Interviewer: The target is the cAMP-binding domain of CRP or a regulatory subunit of cAMP-dependent protein kinases, from Soonwooa.

Target sequence: MSFKELLKEKILSYGTYFDDDVLEAGLQKFKTIKLNAGDHLINSGDVISELFIAEKSISRAYRISENGEEQTLWIEPEMSFLTDMESFRRGTTNQMNVQLYEDSDVMYIEREDLVELYAKHHQWSLFGISLAEEYLIYVFKITNMMFANDATSNYQLIAQYYPRFLDIVPLKHIASRLNVTPITISRIRNDKQKKK

Starting binder: MLNFTKEEYEELFSKTEKIKEETKNEQLKMLISNFLTVVDFLIENGPEESKNKYFEALKEFYEFAEKFESNGGKKQLNLIFGPF

Co-folded model of the target and the binder:
Amino acid sequence: MSFKELLKEKILSYGTYFDDDVLEAGLQKFKTIKLNAGDHLINSGDVISELFIAEKSISRAYRISENGEEQTLWIEPEMSFLTDMESFRRGTTNQMNVQLYEDSDVMYIEREDLVELYAKHHQWSLFGISLAEEYLIYVFKITNMMFANDATSNYQLIAQYYPRFLDIVPLKHIASRLNVTPITISRIRNDKQKKK
Amino acid sequence: MLNFTKEEYEELFSKTEKIKEETKNEQLKMLISNFLTVVDFLIENGPEESKNKYFEALKEFYEFAEKFESNGGKKQLNLIFGPF
Repeated sequence: MSFKELLKEKILSYGTYFDDDVLEAGLQKFKTIKLNAGDHLINSGDVISELFIAEKSISRAYRISENGEEQTLWIEPEMSFLTDMESFRRGTTNQMNVQLYEDSDVMYIEREDLVELYAKHHQWSLFGISLAEEYLIYVFKITNMMFANDATSNYQLIAQYYPRFLDIVPLKHIASRLNVTPITISRIRNDKQKKK
Repeated sequence: MLNFTKEEYEELFSKTEKIKEETKNEQLKMLISNFLTVVDFLIENGPEESKNKYFEALKEFYEFAEKFESNGGKKQLNLIFGPF
């Protein structure tokens, strides 16, 4: 399946109905670049006017703390929409770095083009609303899981639903995302092997 | 019919933004930034019949963020990566 076909399916997965010509009008606004493993998609200090999606790469957002240590903010699988939401909407300076772990083609749409699509096509504006609403649902899942799960449980969910993260993402970045030490994550992994 | 006034929305938004400014937890800071950006977009552009739902979402999120910070921010944000 081509990257354009994957993008089309991703957009439709948010549940918005599109006439074929209206959907195609929006797809034609996406541009393609190629990035290599380790390349940064977003750098701290930039104003971010793009909505990105990477075909084949897991990505990580992180910030450098006052101590000079990296703090992982999120890790996303391939085919996830990526941006700095505040910078994209308000034109403020972005404070996070987003890095790809793998070689990938990346598609993106400029904020100006997306806003124009919303103004021109009600179906695209409904997609924008659906995308935002899915983020609210995601946040509620996060807050509920915070009170229900510990690091062991969250490691188990990664292993079940995102097994490629365990193959590709350095253990220290997983530990940073879960707010535990690498020793704690290594211990959790060893306990799972012992119980098998 | 809206179950909140503009002043009530702005007050709750401002209280939530204050938590963002004060927290030492970078993951919470980013989560608040994203949530406030998205809910503000939905309040401005979303269907009228959904706006009470968006306001309730902001209220519930504020209560979460306040509780997290009042506990010293020591509980983990034990998150699954990406949306479902």

Designer: Every structure and outcome here is a computed prediction, plausible but unverified by measurement.

Interviewer: The first step is Q27M. The binder's Q27 lies against the target's L73 and hydrogen-bonds with T72 and R177. Is the predicted effect on affinity positive, negative or null?

Designer: Null, most likely, so Q27 stays. Methionine gives up those bonds but touches the target's L73 and M146 as the binder shifts. Nonpolar contact may offset the loss.

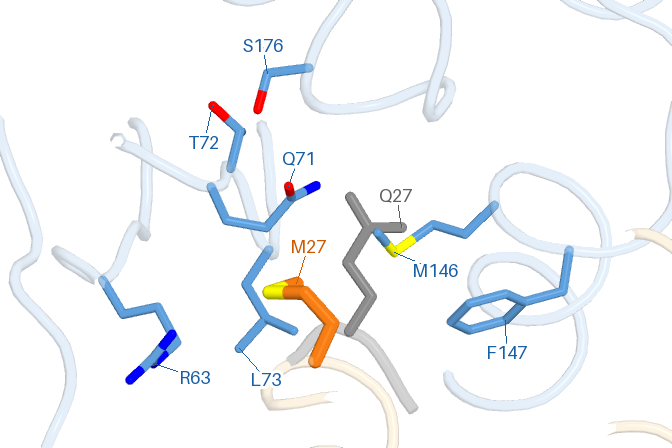
Q27M near the target's T72, L73 and M146, with the old side chain gray, the new one orange and target residues blue. Dashes in these pictures mark polar contacts in a single prediction; some don't hold up in repeat predictions, and the text doesn't count them.

Interviewer: The binder's loop residue N78 only grazes the target's M145, N149 and N154. Gain, loss or no change from N78P?

Designer: A predicted gain, making this the best design so far. Proline rests on the target's I142 and M145, and the backbone at binder positions 77 to 79 gains hydrogen bonds to R177 and N154. The ring probably supplies nonpolar surface while holding the loop in a useful shape.

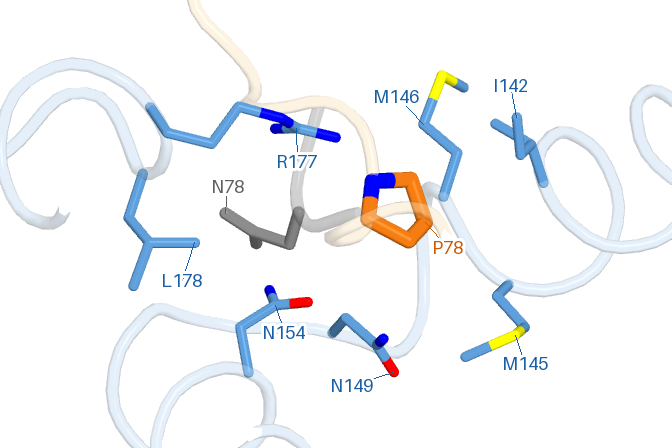
N78P with the target's I142, M145, N154 and R177.

Interviewer: Next is L42W+F61V+L77W+F84L. On the target, L42 contacts I129, A132, E133 and L136; F61 meets V139; L77 meets I142 and R177; and F84 sits among F81, M85, L131 and Y135. Would this set the binder back?

Designer: Yes, predicted binding worsens sharply, and the mutations are dropped. No reliable bound arrangement emerges. Tryptophans may crowd the interface while the smaller replacements leave gaps, but no single mutation can be blamed.

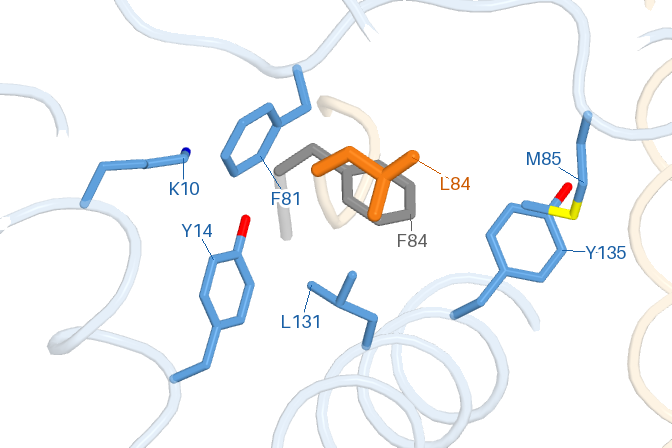
F84L with the target's F81, M85, L131 and Y135.

Interviewer: Take L77R alone. The leucine touches the target's I142, and its backbone bonds to R177. Is this variant predicted to be the better binder?

Designer: No, predicted comparable, so leucine remains. Arginine hardly reaches the target, brushing A148, while the binder shifts and its N25 and Q27 find new contacts. Those may compensate.

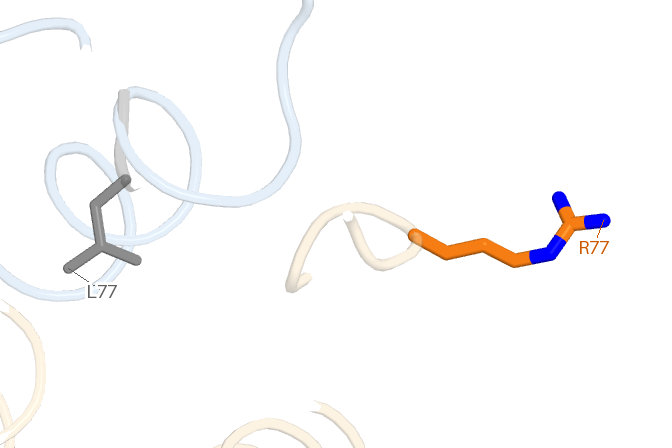
L77R, with the old binder laid onto the new pose and no target residue near enough to draw.

Interviewer: Now Q27R+V38Q+E44R+F61K. Q27 bonds to the target's T72 and R177, V38 nestles against A132, Y135 and L136, E44 pairs with R89, and F61 touches V139. My colleague expects weaker binding than the best design so far. Do you agree?

Designer: Yes, it is predicted to be far weaker, with no dependable pose, and is discarded. Plausibly, polar groups suit that greasy surface badly and the new arginines repel the target's own, though the effects can't be separated.

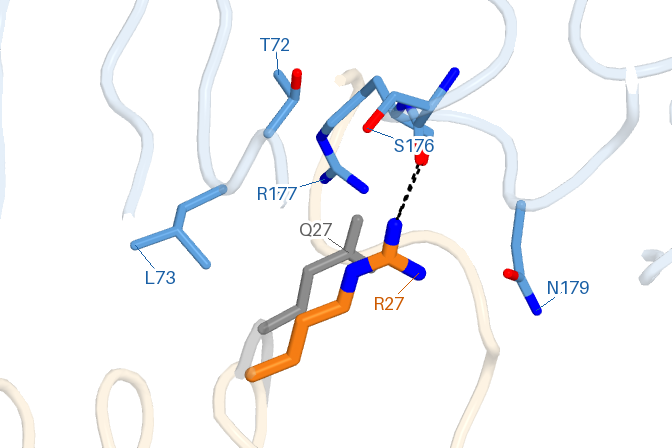
Q27R with the target's T72, L73 and R177.

Interviewer: In L42D+E60F, the binder's L42 starts against the target's I129, A132, E133 and L136, and E60 against F140. How do you rate the expected effect on affinity?

Designer: Strongly negative, most likely, so neither is kept. F60 touches the target's F140 and T143, but D42 replaces hydrophobic packing with a negative charge beside E133. I suspect the aspartate, although it isn't tested alone.

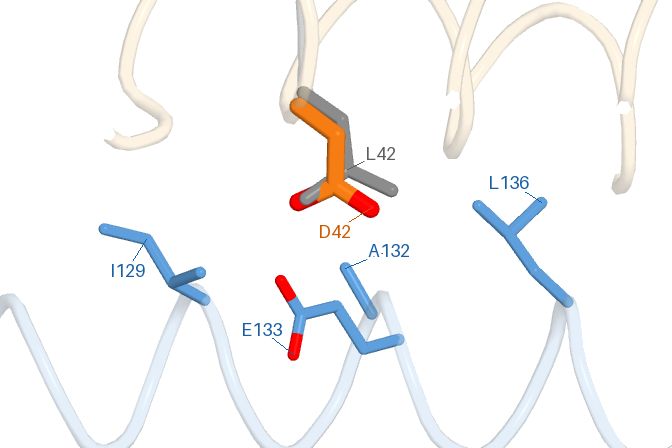
L42D with the target's I129, A132, E133 and L136.

Interviewer: The binder's Y54 hydrogen-bonds to the target's E133, and I80 lies on Y138 and I142. Gain, loss or no change from Y54F+I80L?

Designer: No change predicted, and the best design so far stands. F54 loses the bond and leans on the target's L136. L80 keeps both neighbours, adds K141 and bonds to Y138 through its backbone. These conservative swaps seem to trade contacts evenly.

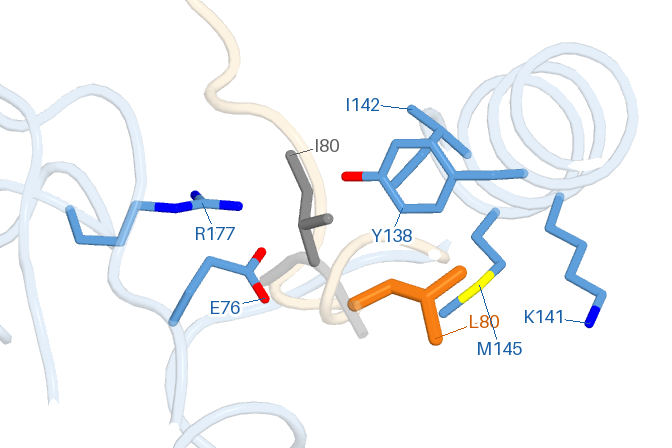
I80L with the target's Y138, K141 and I142.

Interviewer: Y54R+F64N changes that same tyrosine by the target's E133, plus a phenylalanine resting on T143 and M146. Would that be a move backward?

Designer: Yes, a large one in the predictions, so both are left behind. R54 forms a salt bridge with the target's E133, but N64 has no lasting contact. A new charge pair apparently cannot make up for losing two aromatic rings.

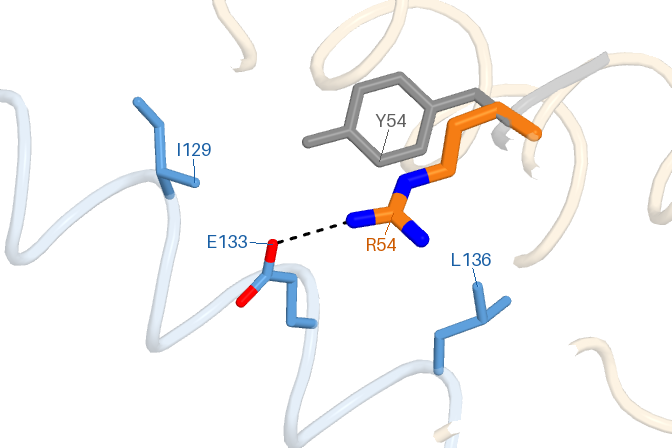
Y54R with the target's I129, E133 and L136.

Interviewer: The binder's M30 covers the target's L73 and W74, and A57 faces F140. Is M30I+A57V predicted to bind better?

Designer: No, predicted much worse, and it goes no further. I30 retains only the target's W74, while V57 loses F140 and just skims L136. Both newcomers branch close to the backbone, which may fit these helical sites poorly.

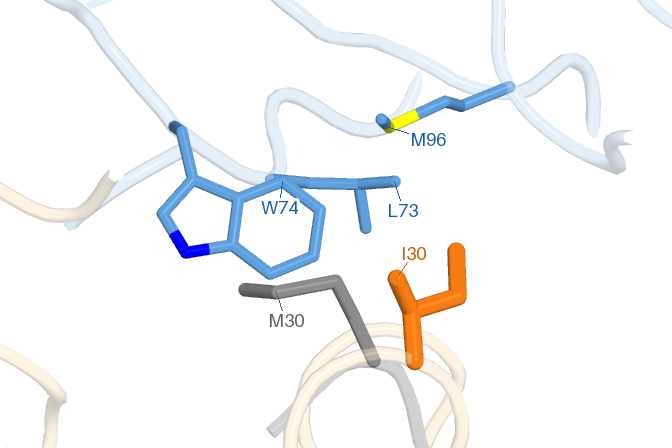
M30I with the target's L73 and W74.

Interviewer: Next comes N45M+N71Q+K75Q+L79M. N45 grazes the target's R89 and I129, N71 grazes F147, and K75 rests on F147. L79 contacts I158, R177 and L178, with a backbone bond to N154. Is my colleague right to expect poorer binding?

Designer: No, it is predicted to bind more strongly, and becomes the best design so far. M45 reaches the target's Y118, and M79 keeps the leucine's contacts while adding F165. Both glutamines make only light contact. The flexible methionines may fill nonpolar space better, but the credit belongs to the set.

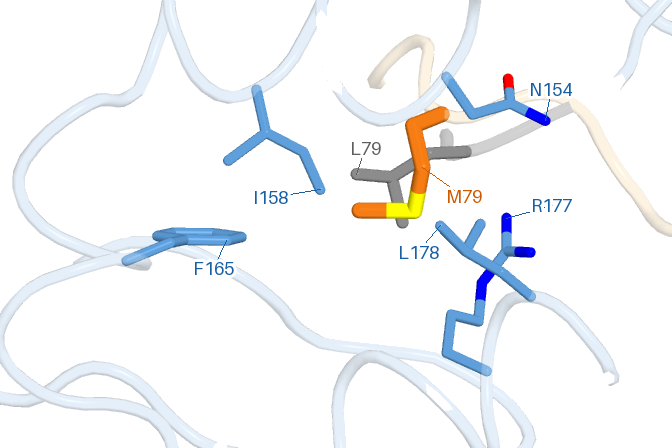
L79M with the target's N154, I158, F165, R177 and L178.

Interviewer: Then L28F+F81P. The binder's L28 has no consistent partner, and its F81 contacts the target's E76, P77, Y162 and F165. Positive, negative or null for predicted affinity?

Designer: Positive, most likely, and both carry forward. F28 settles on the target's M146, and P81 lies against Y161 in place of the old partners. Added hydrophobic coverage and a stiffer loop could each contribute.

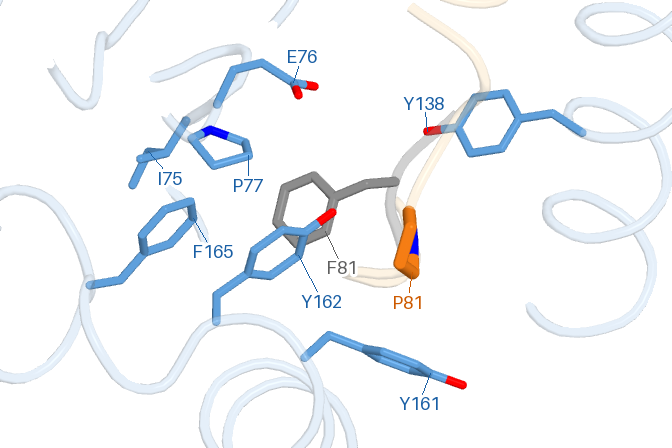
F81P with the target's E76, P77, Y161, Y162 and F165.

Interviewer: The binder's Q76 touches the target's N179 and bonds to N149. M79 bonds to N154 and fits among I158, Y162, F165 and R177. Gain, loss or no change from Q76R+M79G?

Designer: A predicted loss, so neither is adopted. The backbone bonds survive, and R76 adds a bond to the target's L178 backbone. Glycine, however, leaves the methionine's pocket empty and may loosen the loop, the likelier cost.

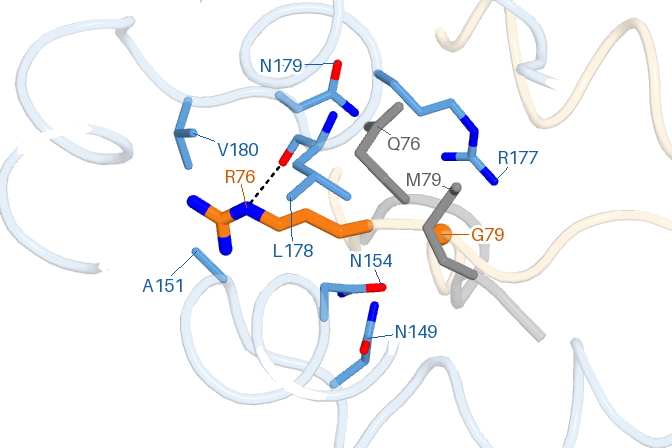
M79G and Q76R with the target's N149, N154, L178 and N179.

Interviewer: Consider K20R+L77I+I80P+P81E. K20 pairs with the target's E86; L77 touches M146 and bonds to N154 and R177; I80 contacts Y138, K141, I142, M145 and L157; and P81 meets Y161. Would this be a setback?

Designer: Yes, modelled binding worsens, so the best design so far is unchanged. R20 loses the salt bridge, I77 the bond to the target's N154, and P80 the L157 contact. New backbone bonds from P80 to Y162 and from E81 to K141 apparently don't repay those losses.

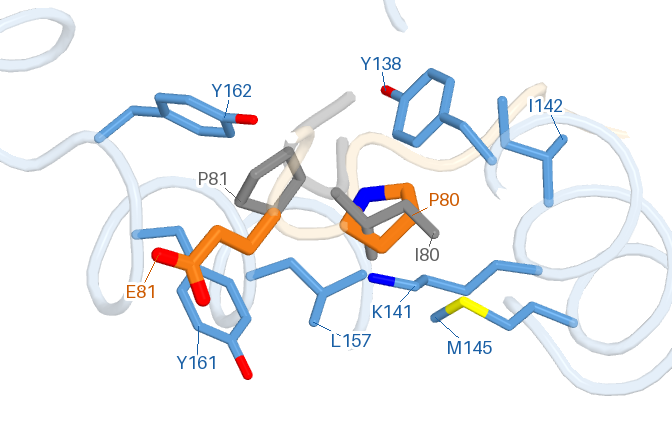
I80P and P81E with the target's Y138, K141, L157, Y161 and Y162.

Interviewer: What about Q76K+P78T+M79F+P81F? On the target, Q76 meets N149 and N179, P78 covers I142, M145 and N149, M79 occupies the pocket by I158 and F165, and P81 touches Y161. Is this variant predicted to be better?

Designer: No, predicted far worse, and it is set aside. K76 and F81 make only glancing contact, T78 bonds to the target's N154, and F79 leaves the pocket for I142. Removing both prolines while adding bulky rings probably reshapes the loop.

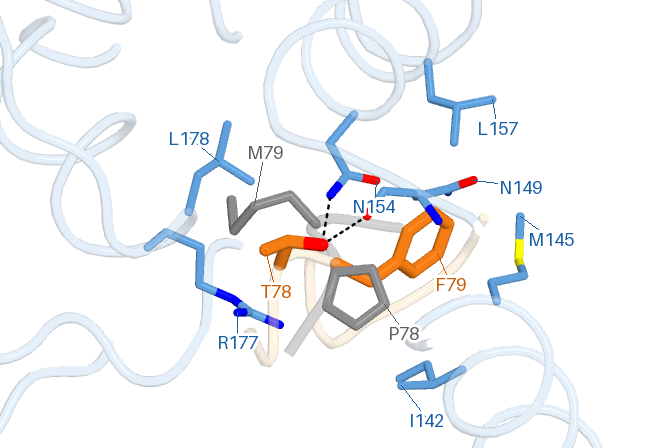
M79F and P78T with the target's I142, M145 and N154, the old binder laid onto the new pose.

Interviewer: In E60D+L77P, the binder's E60 touches the target's F140, while L77 touches M146 and makes backbone bonds to N154 and R177. My colleague expects weaker binding. Is that so?

Designer: No, predicted binding is comparable, so neither is kept. Both replacements preserve those contacts, although the binder's Q27 loses its hold on the target's R177. With arginine also tolerated at 77, leucine there seems dispensable.

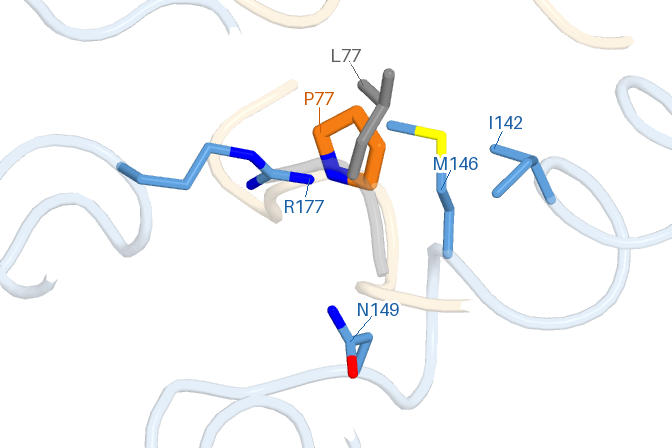
L77P with the target's I142, M146 and R177.

Interviewer: Which design is best overall?

Designer: The one carrying L28F+N45M+N71Q+K75Q+N78P+L79M+F81P, predicted to bind far better than the start, with a confidently modelled interface.

Its sequence: MLNFTKEEYEELFSKTEKIKEETKNEQFKMLISNFLTVVDFLIEMGPEESKNKYFEALKEFYEFAEKFESQGGKQQLPMIPGPF

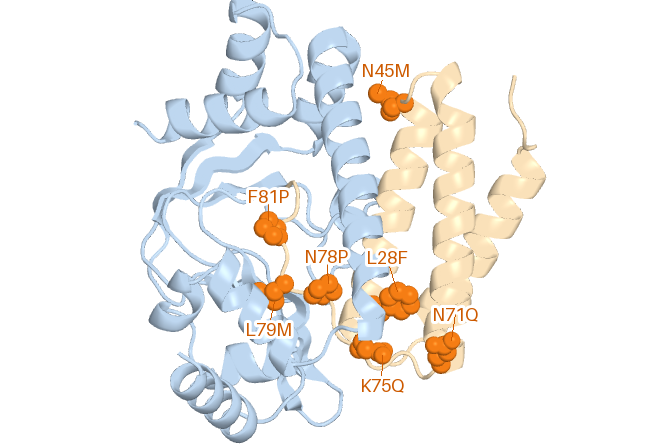
The whole final complex, with the target pale blue, the binder pale orange and side chains that differ from the start as orange spheres.

Interviewer: What does this target want from a binder?

Designer: The predictions favor broad hydrophobic coverage of its helical face from I129 to F147. The binder supplies this with F35, V38, F41 and L42 on its second helix and F61, F64 and F68 on its third. F28 and M45 extend the coverage to the target's M146 and Y118, while unbranched M30 and small A57 appear to suit their sites. Around the edge, the binder's K20, E26, D40, E44 and K53 pair with opposite charges.

In the binder's terminal loop, they favor proline at 78, the clearest single gain, with methionine at 79 in the pocket by the target's I158 and F165, an aliphatic residue at 80 and proline at 81. Binder position 77 is more forgiving, and 27 accepts glutamine or methionine.

They argue against charged or polar replacements at binder positions 38, 42, 61 and 64, emptying or overfilling the pocket at 79, and removing the loop's prolines. Those warnings come from combined mutations, so each is an inference.